Minibinder variants against a DUF5655 domain-containing protein

The target is a DUF5655 domain-containing protein from Marinifilaceae.

Target sequence: MNGNIQHIFEALLSHLNTYENINITYLKTCVQLNTHATFLSIYTKRDRLELEFQLEREDNFFPIFMCQRISKNRVLHRVALGDLSEFDDQIKIWIDDAYCLIEKKATDN

Starting binder: MPEPKTVEEAVEVFRENEEELSDGNSPTFREVVDRLTEENYDQFDKNIEEIYDEHGVTPAQVAAAGALLAQGGVAITKENLDEFFDLLLA

Folding the sequences together gives this model.
């Protein structure tokens, strides 16, 4: 495994370890992080990880390279991380917001 | 791009364009998903989470499947999405 990608993935998992009720699904194309539903998909490319998540808003600014509304309350976003230094507070905020979006729907049930 | 009239036709369109329709940043994905209406969006919000969990597919794939169904006038219901992915993954 690429050591740089491994370090990014480990840092990501360390952040996610603070969340409750997480489970991981391994698909052929990506790794999904779930509670009752998927809040984060991680695509492993040769030289980067691509993180895909949903927000209730359109944050179409750098480093987001894909921003597409897919439903009334869900906008799909994707960022690429090629180095550990790119896993910064902004990335963590987006992951936290995506997690809260899915958890909010679970508690409203 | 063809306008599928049945779930089976939508699956075939998806298979023929799977790489592009699984990538939210592709022009093909954007063109298909951009055709969704406000009513389609409401249907999606109610069904999308159950589909992820049951079939192990990504949000982009579910959005593209729903958009293809909508193009043919096929309702974006849990039943139709389940059939879509059952056929696709068979």
């Amino acid at each position: 495994m690429n050591g740089n990608i491994q370090h990014i993935f480990e840092a990501l998992l360390s952040h996610l370890n603070t969340y409750e009720n997480i489970n991981i699904t391994y698909l052929k194309t990506c790794v999904q992080l779930n509670t009752h539903a998927t809040f984060l998909s991680i695509y492993t490319k040769r030289d980067r990880l691509e993180l895909e998540f949903q927000l209730e808003r359109e944050d179409n600014f750098f480093p987001i390279f894909m921003c597409q509304r897919i439903s009334k309350n869900r906008v799909l976003h994707r960022v690429a991380l090629g180095d550990l230094s790119e896993f910064d507070d902004q990335i963590k905020i987006w992951i936290d917001d995506a997690y809260c979006l899915i958890e909010k729907k679970a508690t409203d049930n | 791009m063809p306008e599928p009239k049945t779930v089976e036709e939508a699956v075939e369109v998806f298979r023929e364009n799977e790489e592009e329709l699984s990538d939210g940043n592709s022009p093909t994905f954007r063109e298909v998903v951009d055709r969704l209406t406000e009513e389609n969006y409401d249907q999606f919000d109610k069904n999308i989470e159950e589909i992820y969990d049951e079939h192990g597919v990504t949000p982009a794939q579910v959005a593209a499947a729903g958009a293809l169904l909508a193009q043919g006038g096929v309702a974006i219901t849990k039943e139709n999405l389940d059939e879509f992915f059952d056929l696709l993954l068979a």

All structures and outcomes described here are computed predictions, and none has been verified by measurement.

1. The first candidate carries E49D/Y52N, both in the binder's helix 3. Glu49 hydrogen-bonds to the target's His36, forms a salt bridge with Arg74 and lies against Ala37 and Lys105, while Tyr52 rests on target Thr38 and hydrogen-bonds to Gln54. The pair is predicted to improve binding greatly, and this becomes the current lead. Asp49 keeps the His36 and Arg74 interactions with a shorter side chain, Asn52 hydrogen-bonds to both the backbone and side chain of Thr38, and binder Pro59 now meets Thr38 too. Shorter residues may let the helix sit closer, though this comparison cannot divide the credit between them.

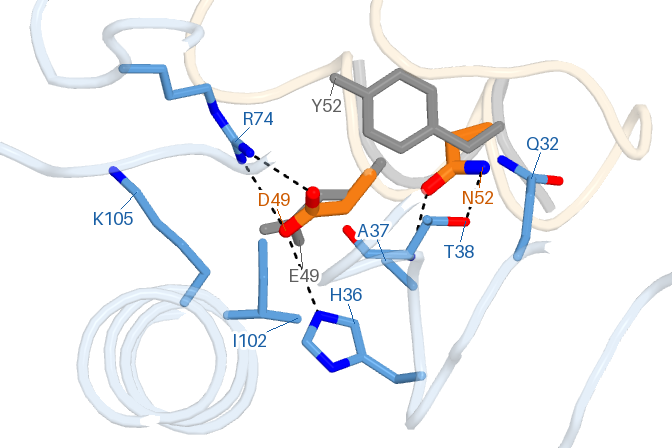
E49D/Y52N, with old side chains in gray, new ones in orange and target residues, including His36, Thr38 and Arg74, in blue. These views use one predicted model apiece and draw its polar contacts as dashes; the text follows the consensus of the predictions, so the two can differ.

2. N52A removes the amide that hydrogen-bonds to target Thr38, leaving a methyl group. In silico, the candidate underperforms the current lead by a wide margin. Ala52 makes no consistent contact, the binder shifts on the target, and the salt bridges from binder Asp23 to target Arg78 and from binder Asp42 to target Lys72 disappear. The Thr38 hydrogen bonds probably help position the whole binder.

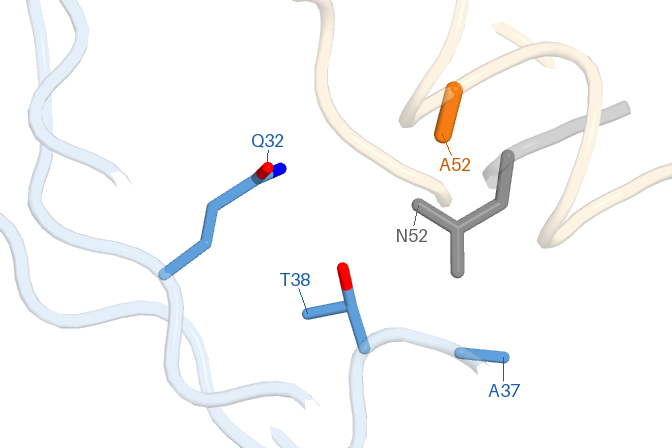
N52A beside target Gln32, Ala37 and Thr38.

3. N52Q keeps the amide that engages target Thr38 but places it one methylene farther out. This is computed to be strongly unfavorable. Gln52 only grazes target Ala37, Thr38 and Gln54, and although binder Pro59 gains contact with Gln54, binder Ile48 loses target Ile70. An amide alone seems insufficient: it apparently needs asparagine's reach to line up with Thr38.

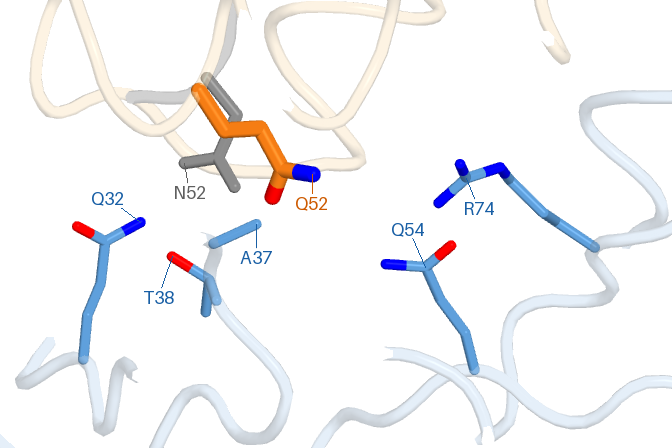
N52Q with target Ala37, Thr38 and Gln54 nearby.

4. N25E/D49Q changes a loop and helix 3 together. Binder Asn25 lies against target Phe65 and Arg78, and Asp49 engages target His36, Ala37 and Arg74. The combination is predicted to impair binding severely. Glu25 retains only Phe65, while Gln49 touches Ala37 and Lys105, loses His36 and replaces the Arg74 salt bridge with a hydrogen bond. Removing a negative charge beside that arginine is a plausible cause, but the loop mutation may contribute.

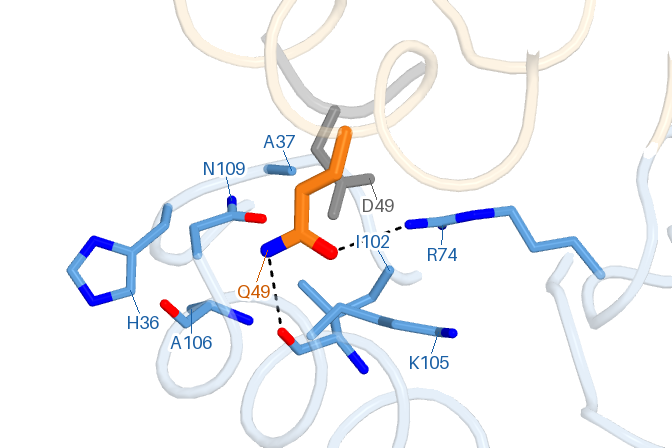
D49Q among target His36, Ala37, Arg74 and Lys105.

5. G24A adds a methyl group to a binder loop where glycine has only glancing contact with target Glu52, Met66 and Arg78. The candidate outperforms the current lead in silico and replaces it. Ala24 settles against Met66, and binder Arg30 gains a hydrogen bond to target Gln68. The small hydrophobic contact likely helps, and alanine may also restrain a loop that glycine leaves flexible.

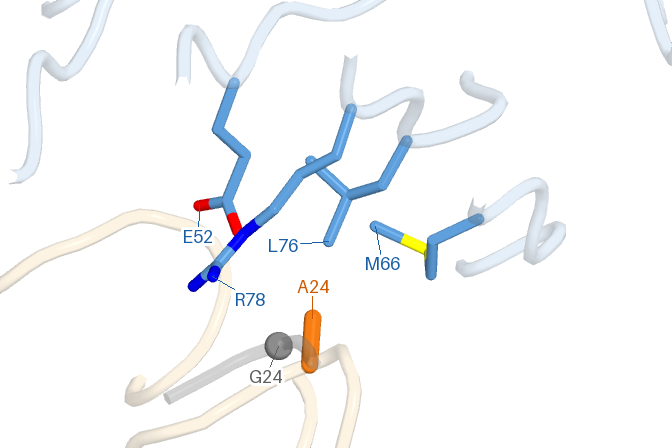
G24A facing target Glu52, Met66, Leu76 and Arg78.

6. D53R reverses the charge of a helix 3 residue that just brushes target His36. Predicted binding is essentially unchanged, and the mutation is not kept. Arg53 reaches the His36 backbone with a hydrogen bond, while binder Asp49 loses its close packing against that histidine. The two effects may cancel, or this peripheral position may matter little.

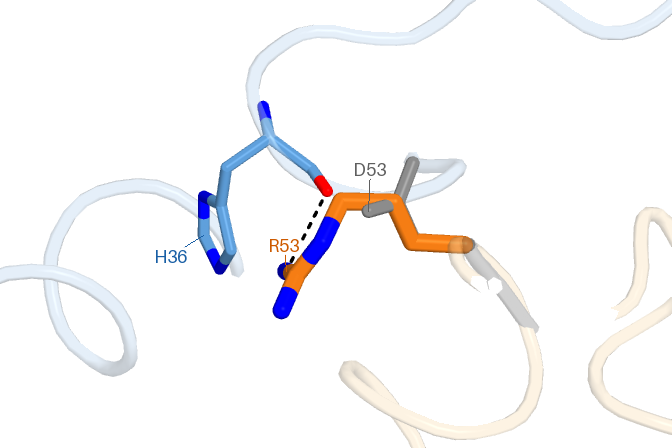
D53R next to target His36.

7. Y41L replaces a helix 3 tyrosine that lies along target Arg69, Ile70, Ser71 and Lys72 and shares a main-chain hydrogen bond with Lys72. The change is computed to be neutral, so the current lead keeps Tyr41. Leucine still covers Ile70 and Ser71 and preserves the main-chain bond. The aromatic ring therefore looks dispensable when another hydrophobic side chain fills the middle of this patch.

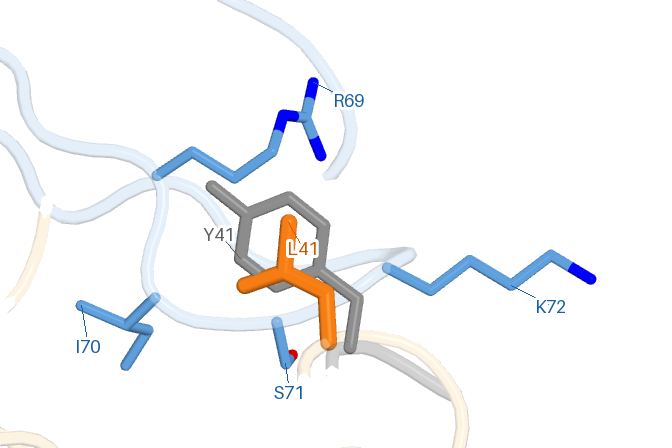
Y41L along target Arg69, Ile70, Ser71 and Lys72.

8. F29V/N52I introduces two beta-branched residues. Phe29, in binder helix 2, leans on target Gln68, and Asn52 supplies the hydrogen bonds to target Thr38. This candidate underperforms heavily in silico. It cannot be placed reliably on the target, so there are no new contacts to interpret. Isoleucine's side chain cannot hydrogen-bond, which fits the earlier results at position 52, but the cost of each mutation is unresolved.

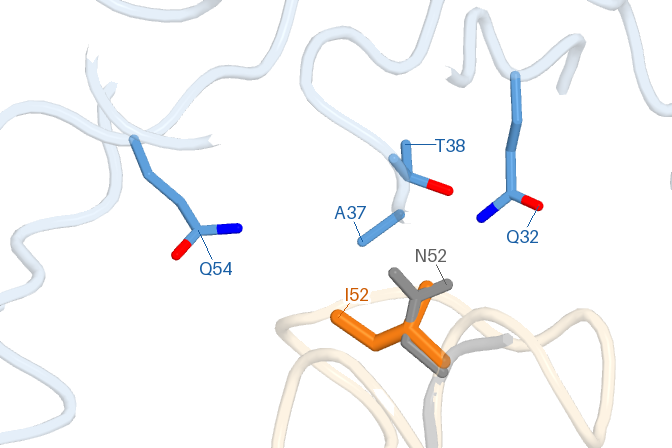
N52I with target Gln32, Ala37, Thr38 and Gln54.

9. F29T, on its own, swaps the ring resting on target Gln68 for a small polar side chain. The mutation is predicted to impair binding substantially. Thr29 scarcely reaches Gln68, and binder Arg30 now bonds to that glutamine through its backbone instead of its side chain. Binder Ala24 and Asp49 also lose packing against target Met66 and His36, respectively. Phenylalanine's bulk seems to support the interface well beyond its own contact.

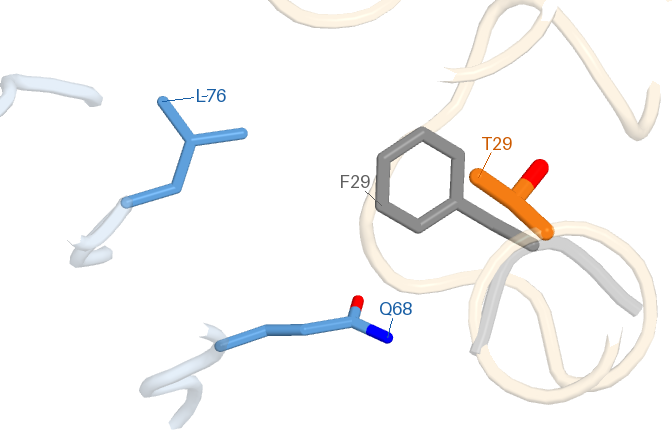
F29T near target Gln68 and Leu76.

10. D49E restores the starting glutamate where the binder's aspartate engages target His36, Ala37 and Arg74. The extra methylene is computed to be highly unfavorable. Glu49 keeps both the His36 hydrogen bond and the Arg74 salt bridge, but its packing moves from His36 to Arg74, and binder Asp45 loses contact with target Lys72. These modest differences do not fully explain so large an effect. Since the charge is unchanged, side-chain length appears to matter here in its own right.

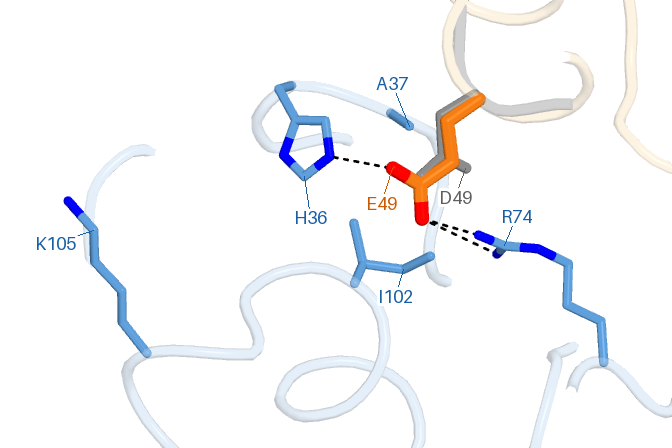
D49E amid target His36, Ala37, Arg74 and Lys105.

11. A24T/F29Q puts polar residues at two hydrophobic contacts, binder Ala24 on target Met66 and binder Phe29 on target Gln68. Against the current lead, the candidate greatly underperforms in silico. Thr24 keeps Met66 and adds hydrogen bonds to target Glu52 and Arg78, but Gln29 hardly meets Gln68, and binder Arg30 again switches to a backbone bond. The resemblance to F29T points toward the missing ring, although Thr24 cannot be judged separately.

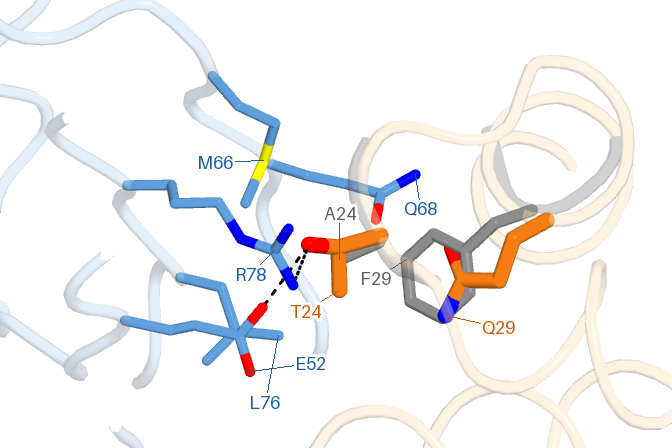
A24T/F29Q with target Glu52, Met66, Gln68 and Arg78.

12. Y41K/A60Q alters the tyrosine spanning target Arg69 to Lys72 and a helix 4 alanine that skims target Glu52 and Leu76. Together they are predicted to impair binding sharply. Lys41 retains only Ser71 and the main-chain bond to Lys72. Gln60 contacts Leu76 and hydrogen-bonds to target Arg78, which loses its salt bridge to binder Asp23, and binder Arg30 loses its bond to target Gln68. Lysine may be repelled by this basic stretch, or glutamine may compete for Arg78; either could be responsible.

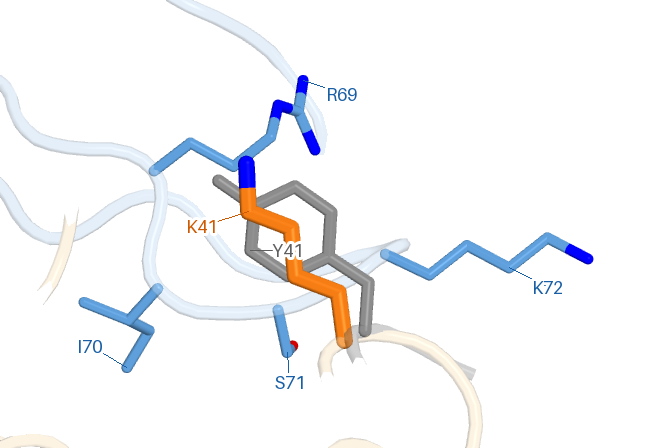
Y41K beside target Arg69, Ile70, Ser71 and Lys72.

13. Y41N/D45Q changes successive turns of helix 3. Binder Tyr41 covers target Arg69 to Lys72, while binder Asp45 hydrogen-bonds to target Ser71 and Asn73 and forms salt bridges with Arg74 and Lys105. The double mutation is computed to be very unfavorable. Asn41 has no persistent contact, Gln45 touches Ser71 and Asn73 without those polar bonds, and binder Asp49 loses its hydrogen bond to target His36. Losing hydrophobic cover and a charged network at once probably explains the result, in unknown proportions.

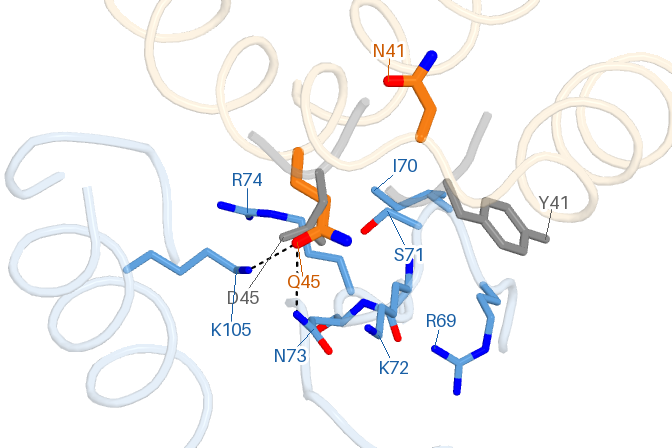
Y41N/D45Q with target Arg69 through Arg74 and Lys105.

14. F44V shrinks a helix 3 phenylalanine that makes only marginal contact with target Ile70. It is predicted to improve binding, and the candidate becomes the current lead. Val44 sits against target Ser71, binder Phe29 gains Ile70, and binder Pro59 gains target Gln54. In exchange, binder Val33 leaves target Gln68 and Ile70, and binder Asp45 loses its backbone bond to target Arg74. Removing a bulky, little-used ring may let the helices settle into a better fit.

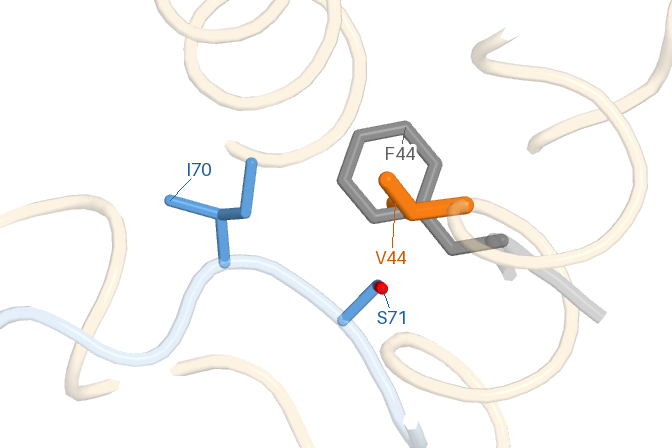
F44V opposite target Ile70 and Ser71.

15. D42S removes a helix 3 carboxylate that lies against target Lys72 and forms a salt bridge with it. In silico the candidate is level with the current lead, which stays. Ser42 makes little contact with the lysine, while binder Ile48 picks up target Ile70. The salt bridge seems to contribute little, as is common when water competes for a charged pair.

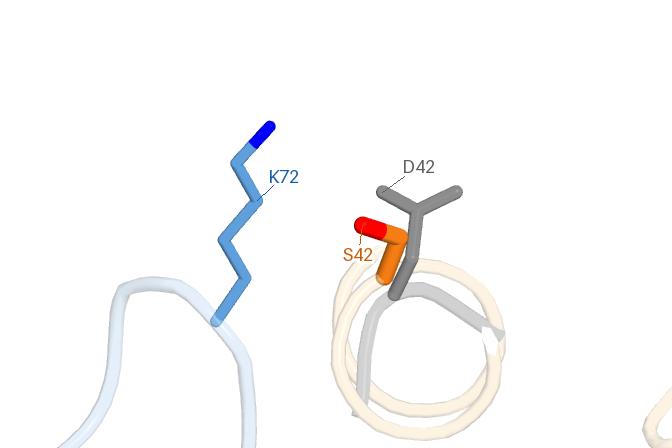
D42S next to target Lys72.

16. D42E lengthens the same partner of target Lys72 while keeping its charge. No appreciable change in binding is predicted, and Asp42 is retained. Glu42 still touches the lysine but forms no salt bridge, again suggesting that this ion pair is optional.

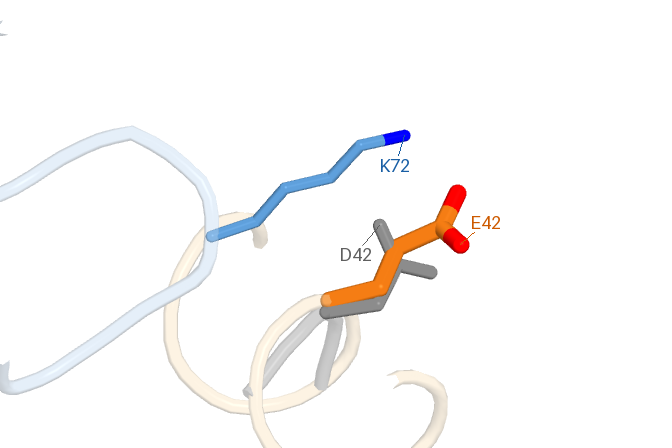
D42E alongside target Lys72.

17. N25S/D42E combines that mutation opposite target Lys72 with a smaller residue in the binder loop, where Asn25 now rests on target Met66. The pair is computed to be about neutral and is not carried forward. Ser25 keeps the Met66 contact, and this time Glu42 does form the salt bridge. Similar outcomes with and without the bridge imply a tolerant position 42, and serine appears adequate at position 25.

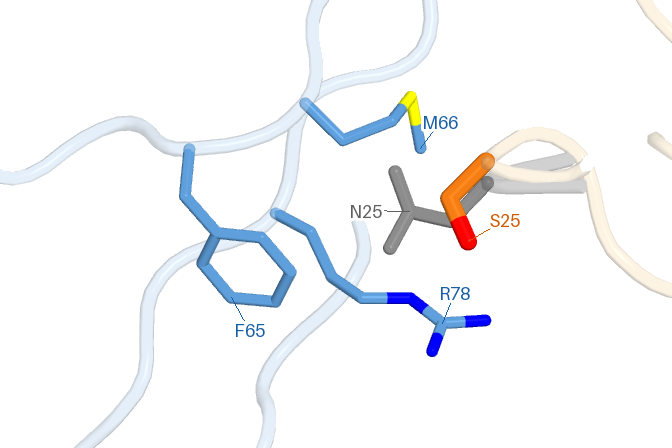
N25S near target Phe65, Met66 and Arg78.

The best design overall is candidate 14, which carries G24A/F44V/E49D/Y52N. It far outperforms the starting binder in silico, and its interface is modelled with confidence.

Final sequence: MPEPKTVEEAVEVFRENEEELSDANSPTFREVVDRLTEENYDQVDKNIDEINDEHGVTPAQVAAAGALLAQGGVAITKENLDEFFDLLLA

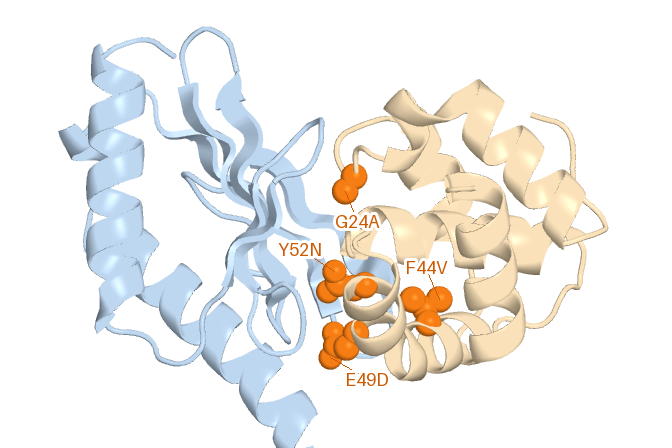
The final complex, with the target in pale blue, the binder in pale orange and side chains that differ from the start as orange spheres.

The predictions favor a binder whose helix 3 presents short polar side chains: aspartate at 49 for target His36 and Arg74, and asparagine at 52 for target Thr38. Binder Asp45 complements them at target Ser71, Asn73, Arg74 and Lys105, though its contribution is never isolated. Hydrophobic contacts complete the site, with binder Phe29 on target Gln68 and Ile70, Ala24 on target Met66, Val44 at target Ser71, and tyrosine or leucine at 41 over target Ile70 and Ser71.

Binder positions 42 and 53 tolerate the replacements tried, and position 25 appears to accept serine. The predictions argue against lengthening the side chain at 49 or 52, removing the amide at 52, or trading Phe29 for a smaller polar residue. Less certainly, they also disfavor neutralizing Asp45 or Asp49 and placing lysine or asparagine at 41.